# A nanobody at a helix and loop surface of a cofactor biosynthesis protein

The starting design was a 122-residue nanobody set against a dinitrogenase iron-molybdenum cofactor biosynthesis protein from Bacillota. All structures here were computed, and each outcome reflects a predicted interface score, not a measured affinity.

Target sequence: MKIAVNYDNGNIFQHFGSTKQFKLYEVENQKVVSTRLLDANPQGHATLAVQLIDEKVNVVICGTLGMRMLNLLEEGGIEVCGNVEGSCDQAVEAYLEGNLQYSKEAHACSCSH

Starting nanobody: QVQLVESGGGLVQAGGSLRLSCAASGRTSFILSMGWFRQAPGKERDIVAAITSNGNKIYYADSVKGRFTISRDNAKNTVYLQMNSLKPEDTAVYYCNAKGVHLDSVEIYDSWGQGTQVTVSS

Structure prediction before any mutation:
Amino acid sequence: MKIAVNYDNGNIFQHFGSTKQFKLYEVENQKVVSTRLLDANPQGHATLAVQLIDEKVNVVICGTLGMRMLNLLEEGGIEVCGNVEGSCDQAVEAYLEGNLQYSKEAHACSCSH
Amino acid sequence: QVQLVESGGGLVQAGGSLRLSCAASGRTSFILSMGWFRQAPGKERDIVAAITSNGNKIYYADSVKGRFTISRDNAKNTVYLQMNSLKPEDTAVYYCNAKGVHLDSVEIYDSWGQGTQVTVSS
Repeated sequence: MKIAVNYDNGNIFQHFGSTKQFKLYEVENQKVVSTRLLDANPQGHATLAVQLIDEKVNVVICGTLGMRMLNLLEEGGIEVCGNVEGSCDQAVEAYLEGNLQYSKEAHACSCSH
Repeated sequence: QVQLVESGGGLVQAGGSLRLSCAASGRTSFILSMGWFRQAPGKERDIVAAITSNGNKIYYADSVKGRFTISRDNAKNTVYLQMNSLKPEDTAVYYCNAKGVHLDSVEIYDSWGQGTQVTVSS
């Protein structure tokens, strides 16, 4: 299983569409066995969903995201754990223990972006 | 920008089996999911089965659960529909579908194949 987290210096980056890095966690038997940093596509936005799908990501842990991003990730078969703050590593451990507090809801975008 | 080519249709006796294939070409890196739809004469096109590009989620229509199996070969950008225990009511044109994303507009769009005829005789 592969978990991605929108990454900023150890913490979850809050604005999905402008993410600069992801931290990828390889999980076996409910344990993290390796991690790596993945540079996000500099174009951002929809290219990030495609990038995570190509990386065979199963779950993304993130902060806020728009409805269009949520729809792309879910159509591509990625479980979305949104509205999470704090440490990337702690969020992944909480997810694996079944203790992560998160939302599957997106915030409506008020602009044409 | 995605071309879909179906194969494997034909005539089969009730209770028989067929395997449909759909090969995707073109801008396949923007495909989010693929699936099969069918249309009998005078009927609307209905979903049969779908699978996400990462393989994590699979959908079947109730009428085919336990009889049909969708699978994907990622290396070949190909999806398959194994159809077992075929019934006369499965007679239809079967269409391959792919849902892709337009990066500029961030809109999901459908691409369709030409269709392959499946006829199940009683």

Numbering runs sequentially along each chain rather than by an antibody scheme, and residues belong to the nanobody unless identified as the target's.

All three binding loops, the CDRs, met the target. In CDR1, Phe30 and Leu32 lay against its helices, and Ser33 hydrogen-bonded to target Glu75. CDR2 covered target Gly76 and Gly77, where a helix gives way to a loop. CDR3 placed aliphatic side chains around target Ala46 and Leu72. Each new design was made from the best design so far, initially this one.

## The loops over target Leu72, Glu75 and the glycine pair

Val101Leu with Leu103Gly made a far poorer predicted binder than the start. In CDR3, Val101 had rested against target Leu72, and Leu103 against target Ala46 and Thr47. The variant could not be placed reliably. Crowding from the larger residue and lost hydrophobic contact from the glycine are both plausible causes.

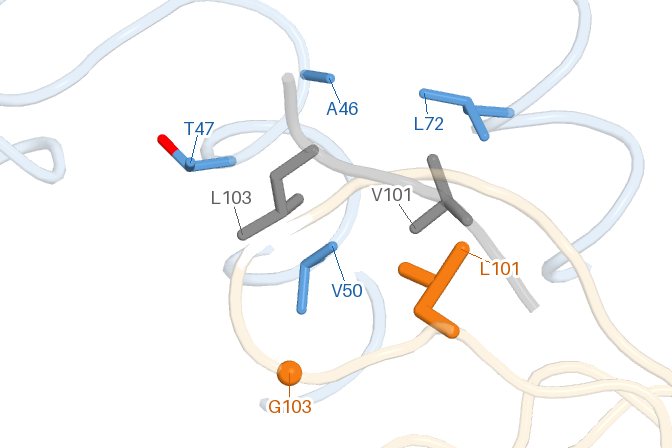
Val101Leu and Leu103Gly are shown with old side chains in gray, new ones in orange, and target Ala46, Thr47, Val50 and Leu72 in blue. Throughout, dashed lines are the polar contacts of just the one model drawn; the text counts only contacts that most of the models share.

In CDR1, Ser29Tyr and Ser33Tyr were predicted to diminish binding sharply. Ser29 had only grazed target Val50 and Asp54, whereas Ser33 had bonded to target Glu75. No dependable pose emerged, but a tyrosine carries its hydroxyl much farther out than a serine and may not have fitted.

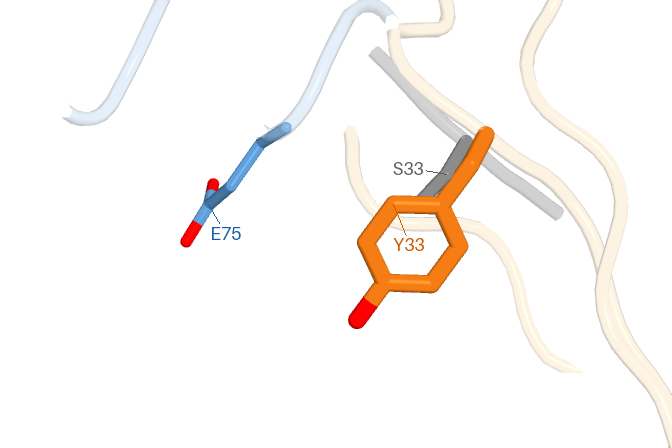
Ser33Tyr is shown beside target Glu75.

The CDR2 pair Thr52Asn and Ser53Met was far inferior by the score. Thr52 had covered target Gly76 and Gly77, while Ser53 sat at the fringe near target Ile53 and Lys56. Glycines let a partner approach closely, so side-chain shape may matter here, although the new arrangement remained uncertain.

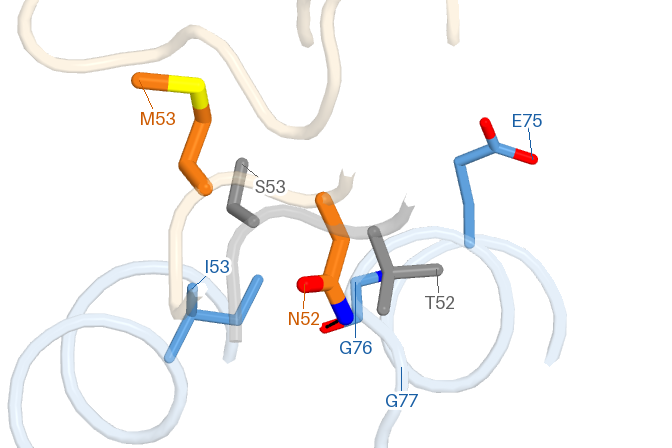
Thr52Asn and Ser53Met appear with target Ile53, Glu75, Gly76 and Gly77.

Combining Lys99Trp with Leu103Gly gave a much poorer predicted binder. Lys99 had laid a positively charged side chain against target Glu75, and Leu103 had covered target Ala46 and Thr47. Both designs containing Leu103Gly lacked a trustworthy pose, but neither separated it from its partner change.

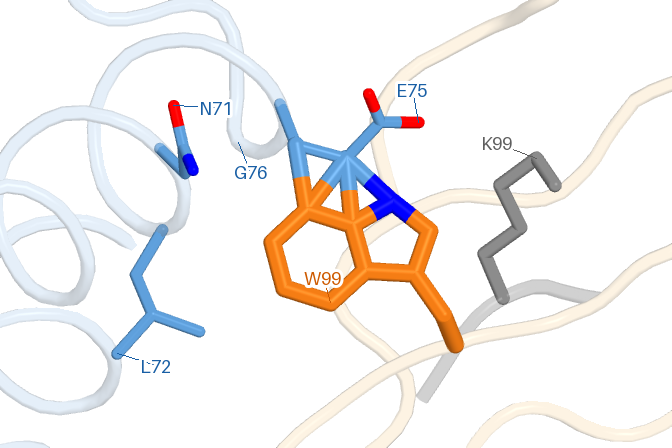
Lys99Trp is drawn with target Asn71, Leu72, Glu75 and Gly76.

Ser33Asn and Asn54Asp together were predicted to diminish binding greatly. Ser33 had bonded to target Glu75, and Asn54 to the backbone of target Val57, Gly76 and Gly77. Unlike asparagine, charged aspartate cannot donate hydrogen bonds to backbone carbonyls. That is a possible explanation, though the model was too uncertain to confirm it.

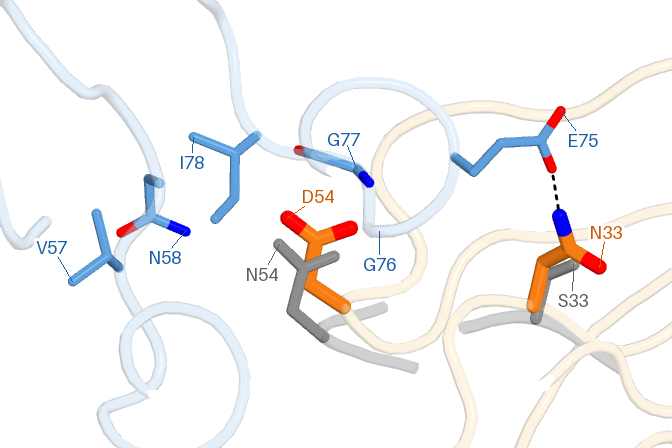
Asn54Asp and Ser33Asn appear among target Val57, Asn58, Glu75, Gly76 and Gly77.

The design with Leu32Thr and Asn56Ser was inferior by the score. Thr32 still touched target Glu75 but lost the leucine's contact with target Leu72. Ser56 kept a bond to the backbone of target Gly77 but not to target Asn58, suggesting that both replacements were too short. Elsewhere, Ser33 lost its hydrogen bond and Arg72 approached the like charge of target Lys56, although Leu103 gained contact with target Val50.

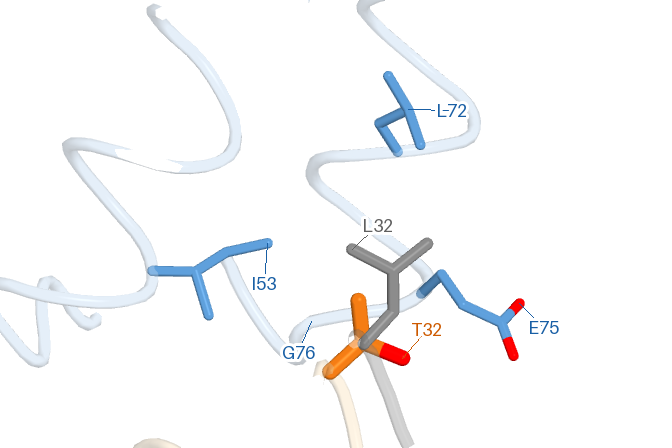
Leu32Thr is shown with target Ile53, Leu72, Glu75 and Gly76.

Ser29Lys with Thr52Ile yielded a poorer predicted binder. The first change added a positive charge at the rim near target Asp54, and the second removed a hydroxyl over the target's glycine pair. Without a reliable pose, the contacts could not explain the decline.

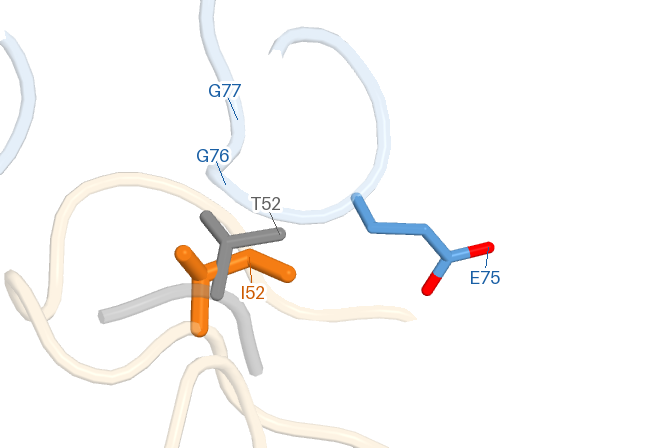
Thr52Ile is drawn beside target Glu75, Gly76 and Gly77.

On its own, Leu32Arg was predicted to diminish binding severely. Leu32 had lain against target Leu72 and Glu75, and the variant found no convincing placement. Despite the nearby acid, this position appeared to need a nonpolar partner for the target's leucine more than a positive charge.

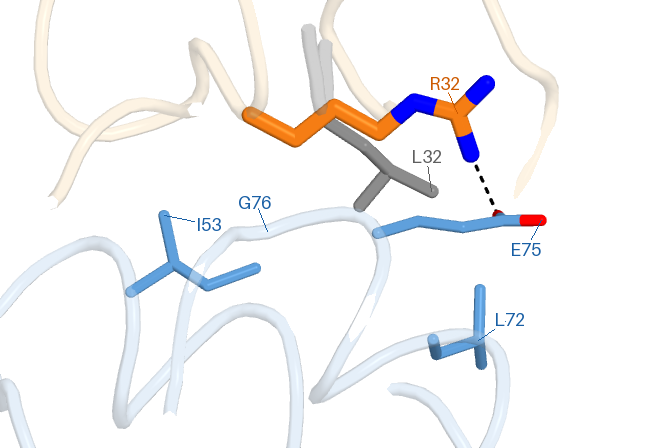
Leu32Arg appears with target Ile53, Leu72, Glu75 and Gly76.

The CDR3 changes His102Gly and Glu107Asp left the design inferior by the score. Neither original residue had a persistent target contact, and the new pose was uncertain, so direct contacts offered no explanation. Glycine may have made the loop more flexible.

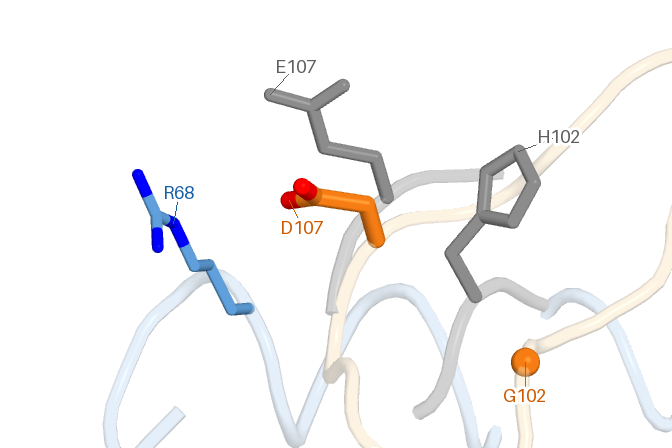
Glu107Asp and His102Gly are shown with target Arg68.

Pairing Leu32Ile with Thr52Asp produced a far poorer predicted binder. Isoleucine altered the branching of the side chain that had met target Leu72, while aspartate put a negative charge where threonine had covered the target's glycines. Burying a charge there could be costly, but no reliable pose was available to check this. The start remained the best design so far.

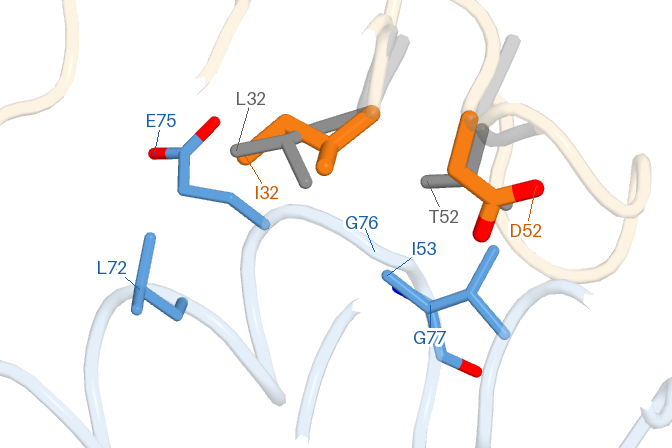
Leu32Ile and Thr52Asp are drawn with target Ile53, Leu72, Glu75, Gly76 and Gly77.

## CDR3 beside target Arg68

Gly100Ala with Val106Thr was predicted to boost binding. Val106 had nestled among target Ala46, Arg68 and Leu72. Threonine, similar in shape but bearing a hydroxyl, stayed against target Ala46 and hydrogen-bonded to target Arg68, though the leucine contact and the Ser33 hydrogen bond disappeared. Position 100 had no lasting contact before or after. The gain could have come from the new bond, a loop stiffened by alanine, or both. The two changes were carried forward.

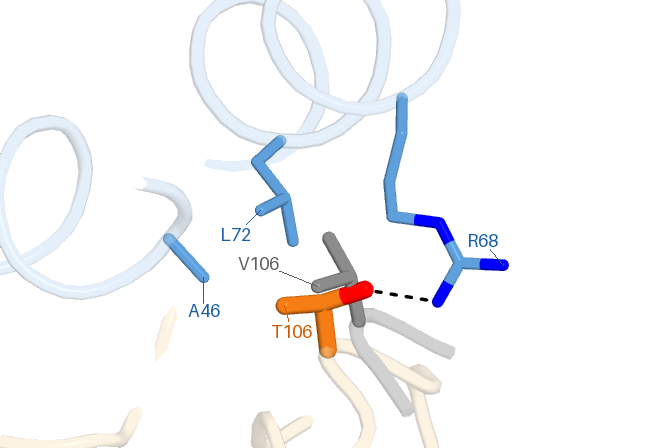
Val106Thr is shown among target Ala46, Arg68 and Leu72.

## Around the helix end at target Glu75 and Gly76

Adding Thr52Tyr made a better predicted binder, which became the best design so far. The tyrosine still covered target Gly76 and Gly77 and also reached target Glu75, perhaps because a flat ring suits exposed backbone. Asn54 gained packing and a backbone-to-backbone bond with target Gly76, and Ile108 reached target Asn71, while Asn56 lost its bond to target Gly77.

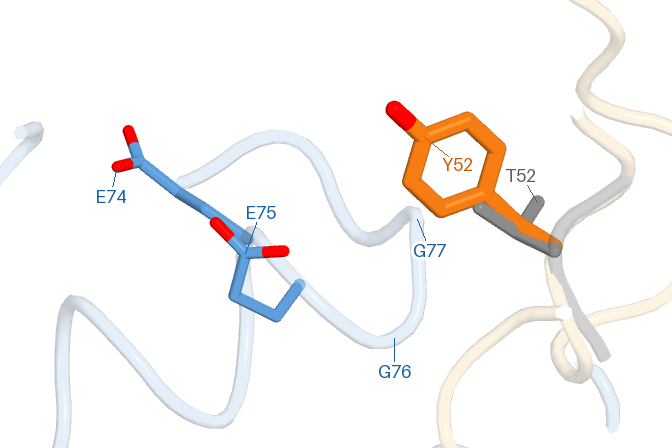
Thr52Tyr appears with target Glu74, Glu75, Gly76 and Gly77.

Against that design, Tyr52Phe with Gly55Ala was inferior by the score. Phenylalanine touched the same target residues as tyrosine, and Ala55 merely brushed target Lys56 and Asn58, so the contacts explained little. The missing hydroxyl may have mattered, or CDR2 may have needed glycine's backbone freedom.

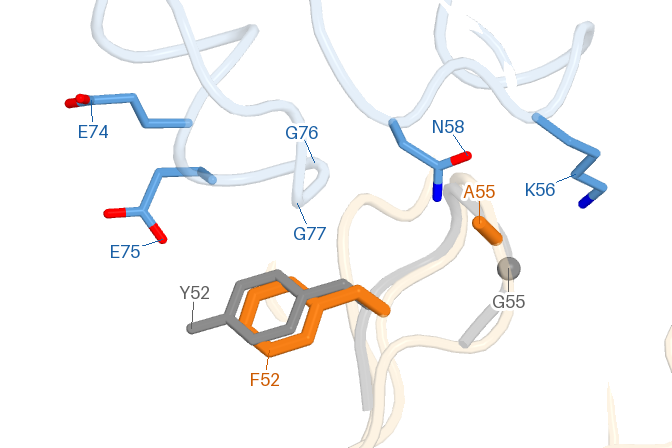
Tyr52Phe and Gly55Ala are drawn with target Lys56, Asn58 and Glu74 through Gly77.

The single change Ser33Glu was predicted to diminish binding strongly. Serine had by then only skimmed target Glu75, but glutamate brought a like charge close to it, making repulsion the likely cause. CDR3 gained contacts with target His45 and Ala46, while Phe30 parted from target Asp54 and CDR2 lost bonds to target Lys56 and Val57.

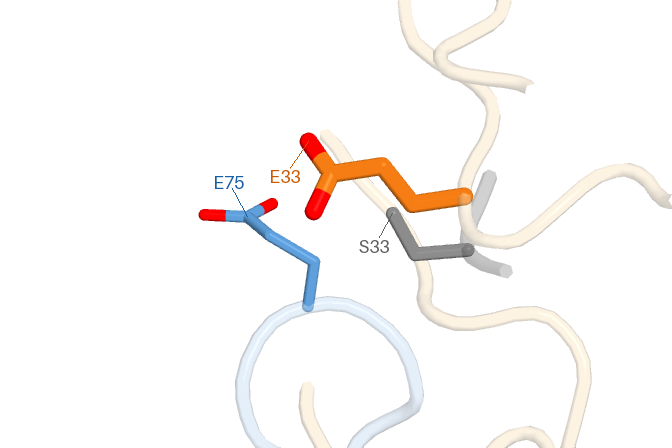
Ser33Glu is shown next to target Glu75.

With Asn54Tyr, the nanobody became a far poorer predicted binder. Asn54 had been tucked against the target's glycine pair, bonding to the backbone there and at target Val57. The variant could not be positioned with confidence. Taken with the earlier aspartate design, this suggested a need for a compact, neutral hydrogen-bond donor.

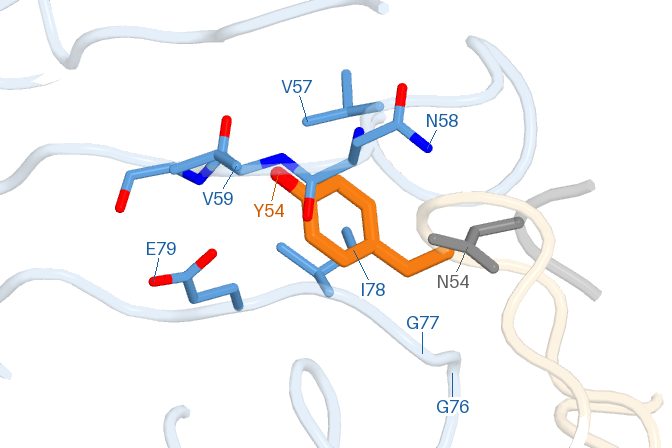
The Asn54Tyr variant is laid onto the earlier design's pose, with target Val57 through Val60 and Gly76 through Glu79.

## The helical face and its neighboring loops

Ser105Gly and Ile108Thr gave a design far inferior by the score. Ser105 had made only glancing contact with target Ala46, but Ile108 had spanned target Asn71, Leu72 and Glu75. The new pose was unresolved. A smaller, polar residue may have covered that helix poorly, and glycine may have loosened CDR3.

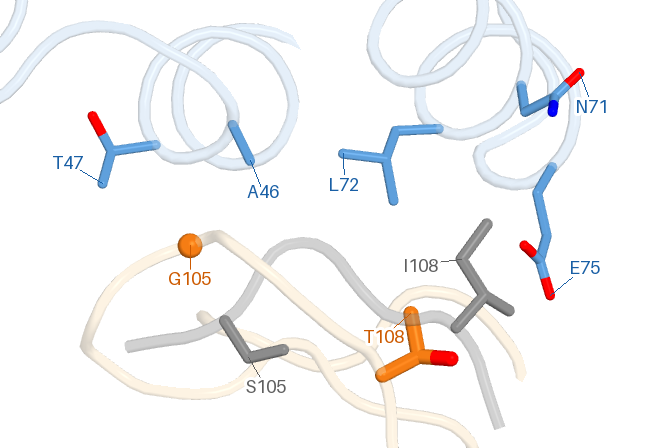
Ile108Thr and Ser105Gly appear with target Ala46, Thr47, Asn71, Leu72 and Glu75.

Phe30Tyr, together with the reversion Tyr52Thr, was predicted to boost binding. Tyr30 preserved the ring's contacts with target Val50, Ile53 and Asp54 and added a hydrogen bond to that aspartate. Thr52 gave up contact with target Glu75, while Ser33 regained its bond to it. Val101 reached target Ala46, Ser53 lost its bond to target Lys56, and Asn54 rearranged its bonds to the target backbone. The new tyrosine hydroxyl is an appealing explanation, but it was not tested alone. This became the best design so far.

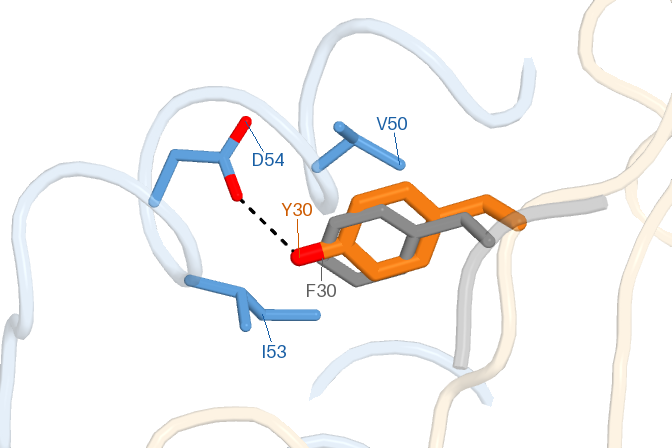
Phe30Tyr is shown with target Val50, Ile53 and Asp54.

From there, Thr52Asn with Val101Ala made a much poorer predicted binder. Asn52 still covered the target's glycines and even added a bond to the backbone of target Gly76. Ala101, however, scarcely reached target Ala46 and Leu72, which valine had covered. Tyr30 also lost packing with target Asp54, Ile108 with target Glu75, and Asn56 its bond to target Asn58. Lost hydrophobic contact is a plausible cause, although both designs containing Asn52 fared badly.

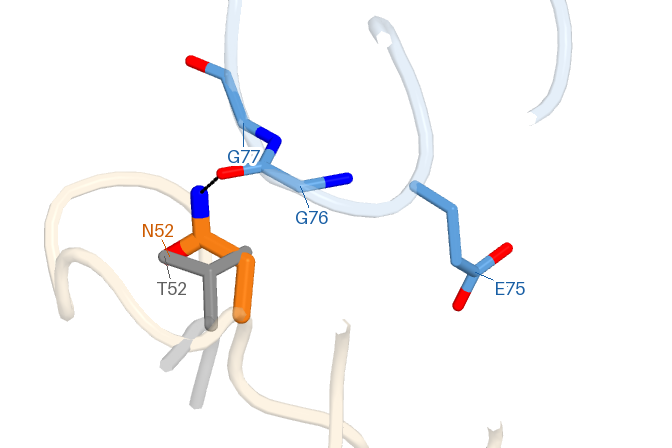
Thr52Asn is drawn beside target Glu75, Gly76 and Gly77.

Ser33Arg with Asn56Trp was far inferior by the score. Arg33 replaced the serine's hydrogen bond with a salt bridge to target Glu75. Trp56 leaned on target Asn58 but lost the asparagine's bonds to that residue and to the backbone of target Val57, along with contact at target Gly77. Those losses may have outweighed the salt bridge, or arginine may have been too large, since every design that enlarged Ser33 fell far behind.

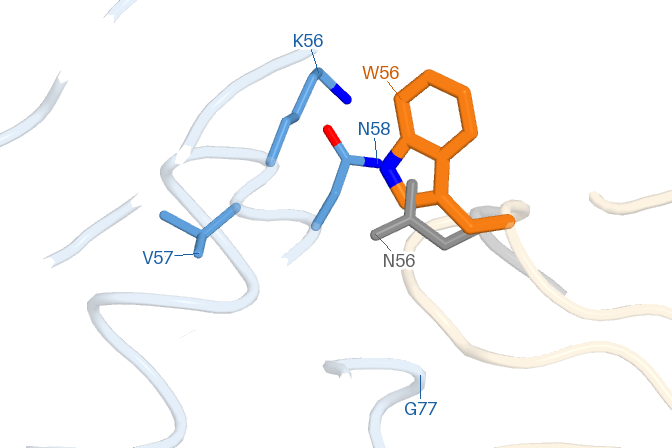
Asn56Trp appears with target Lys56, Val57, Asn58 and Gly77.

## The interface as a whole

The best design overall carried Phe30Tyr, Gly100Ala and Val106Thr, with position 52 back at threonine. It was a far better predicted binder than the start, and its interface was modelled with confidence.

Final nanobody: QVQLVESGGGLVQAGGSLRLSCAASGRTSYILSMGWFRQAPGKERDIVAAITSNGNKIYYADSVKGRFTISRDNAKNTVYLQMNSLKPEDTAVYYCNAKAVHLDSTEIYDSWGQGTQVTVSS

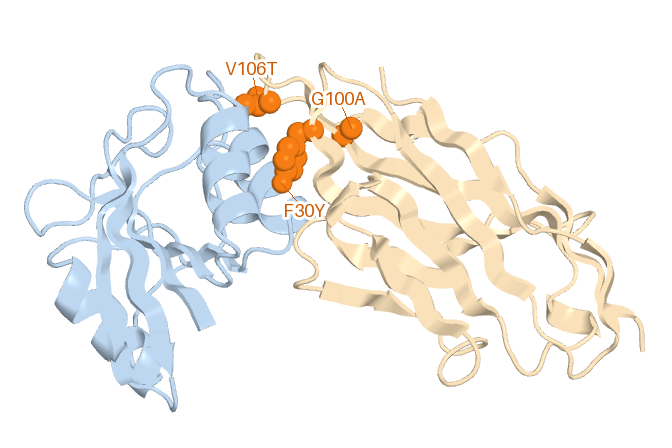
The whole final complex is shown with the target in pale blue, the nanobody in pale orange and the side chains that differ from the start as orange spheres.

On the target's helices, the predictions favored nonpolar cover with polar groups at its edges. Leu32, Val101 and Ile108 surrounded target Leu72, while Tyr30 offered a ring to target Val50 and Ile53 and a hydroxyl to target Asp54. Target Glu75 was met by small, hydrogen-bonding Ser33 and by Lys99. In the final model, Thr106 lay against target His45, Arg68 and Leu72 without its earlier hydrogen bond, Glu107 formed a salt bridge with target Arg68, and Ser105 bonded backbone to backbone with target Ala46.

Around the target's glycine pair, the predictions favored asparagines at 54 and 56, whose compact amides bonded to exposed backbone and to target Asn58. Position 52 accommodated threonine or tyrosine, both of which combine a packing surface with a hydroxyl.

The clearest things to avoid, each tested alone, were arginine at 32, a negative charge at 33 and a bulky ring at 54. Paired changes also argued, less directly, against shrinking the hydrophobic residues of CDR3, enlarging Ser33 or replacing Asn56. Overall, the predictions favored modest changes that added polar groups beside the target's charged residues while preserving most of the existing packing.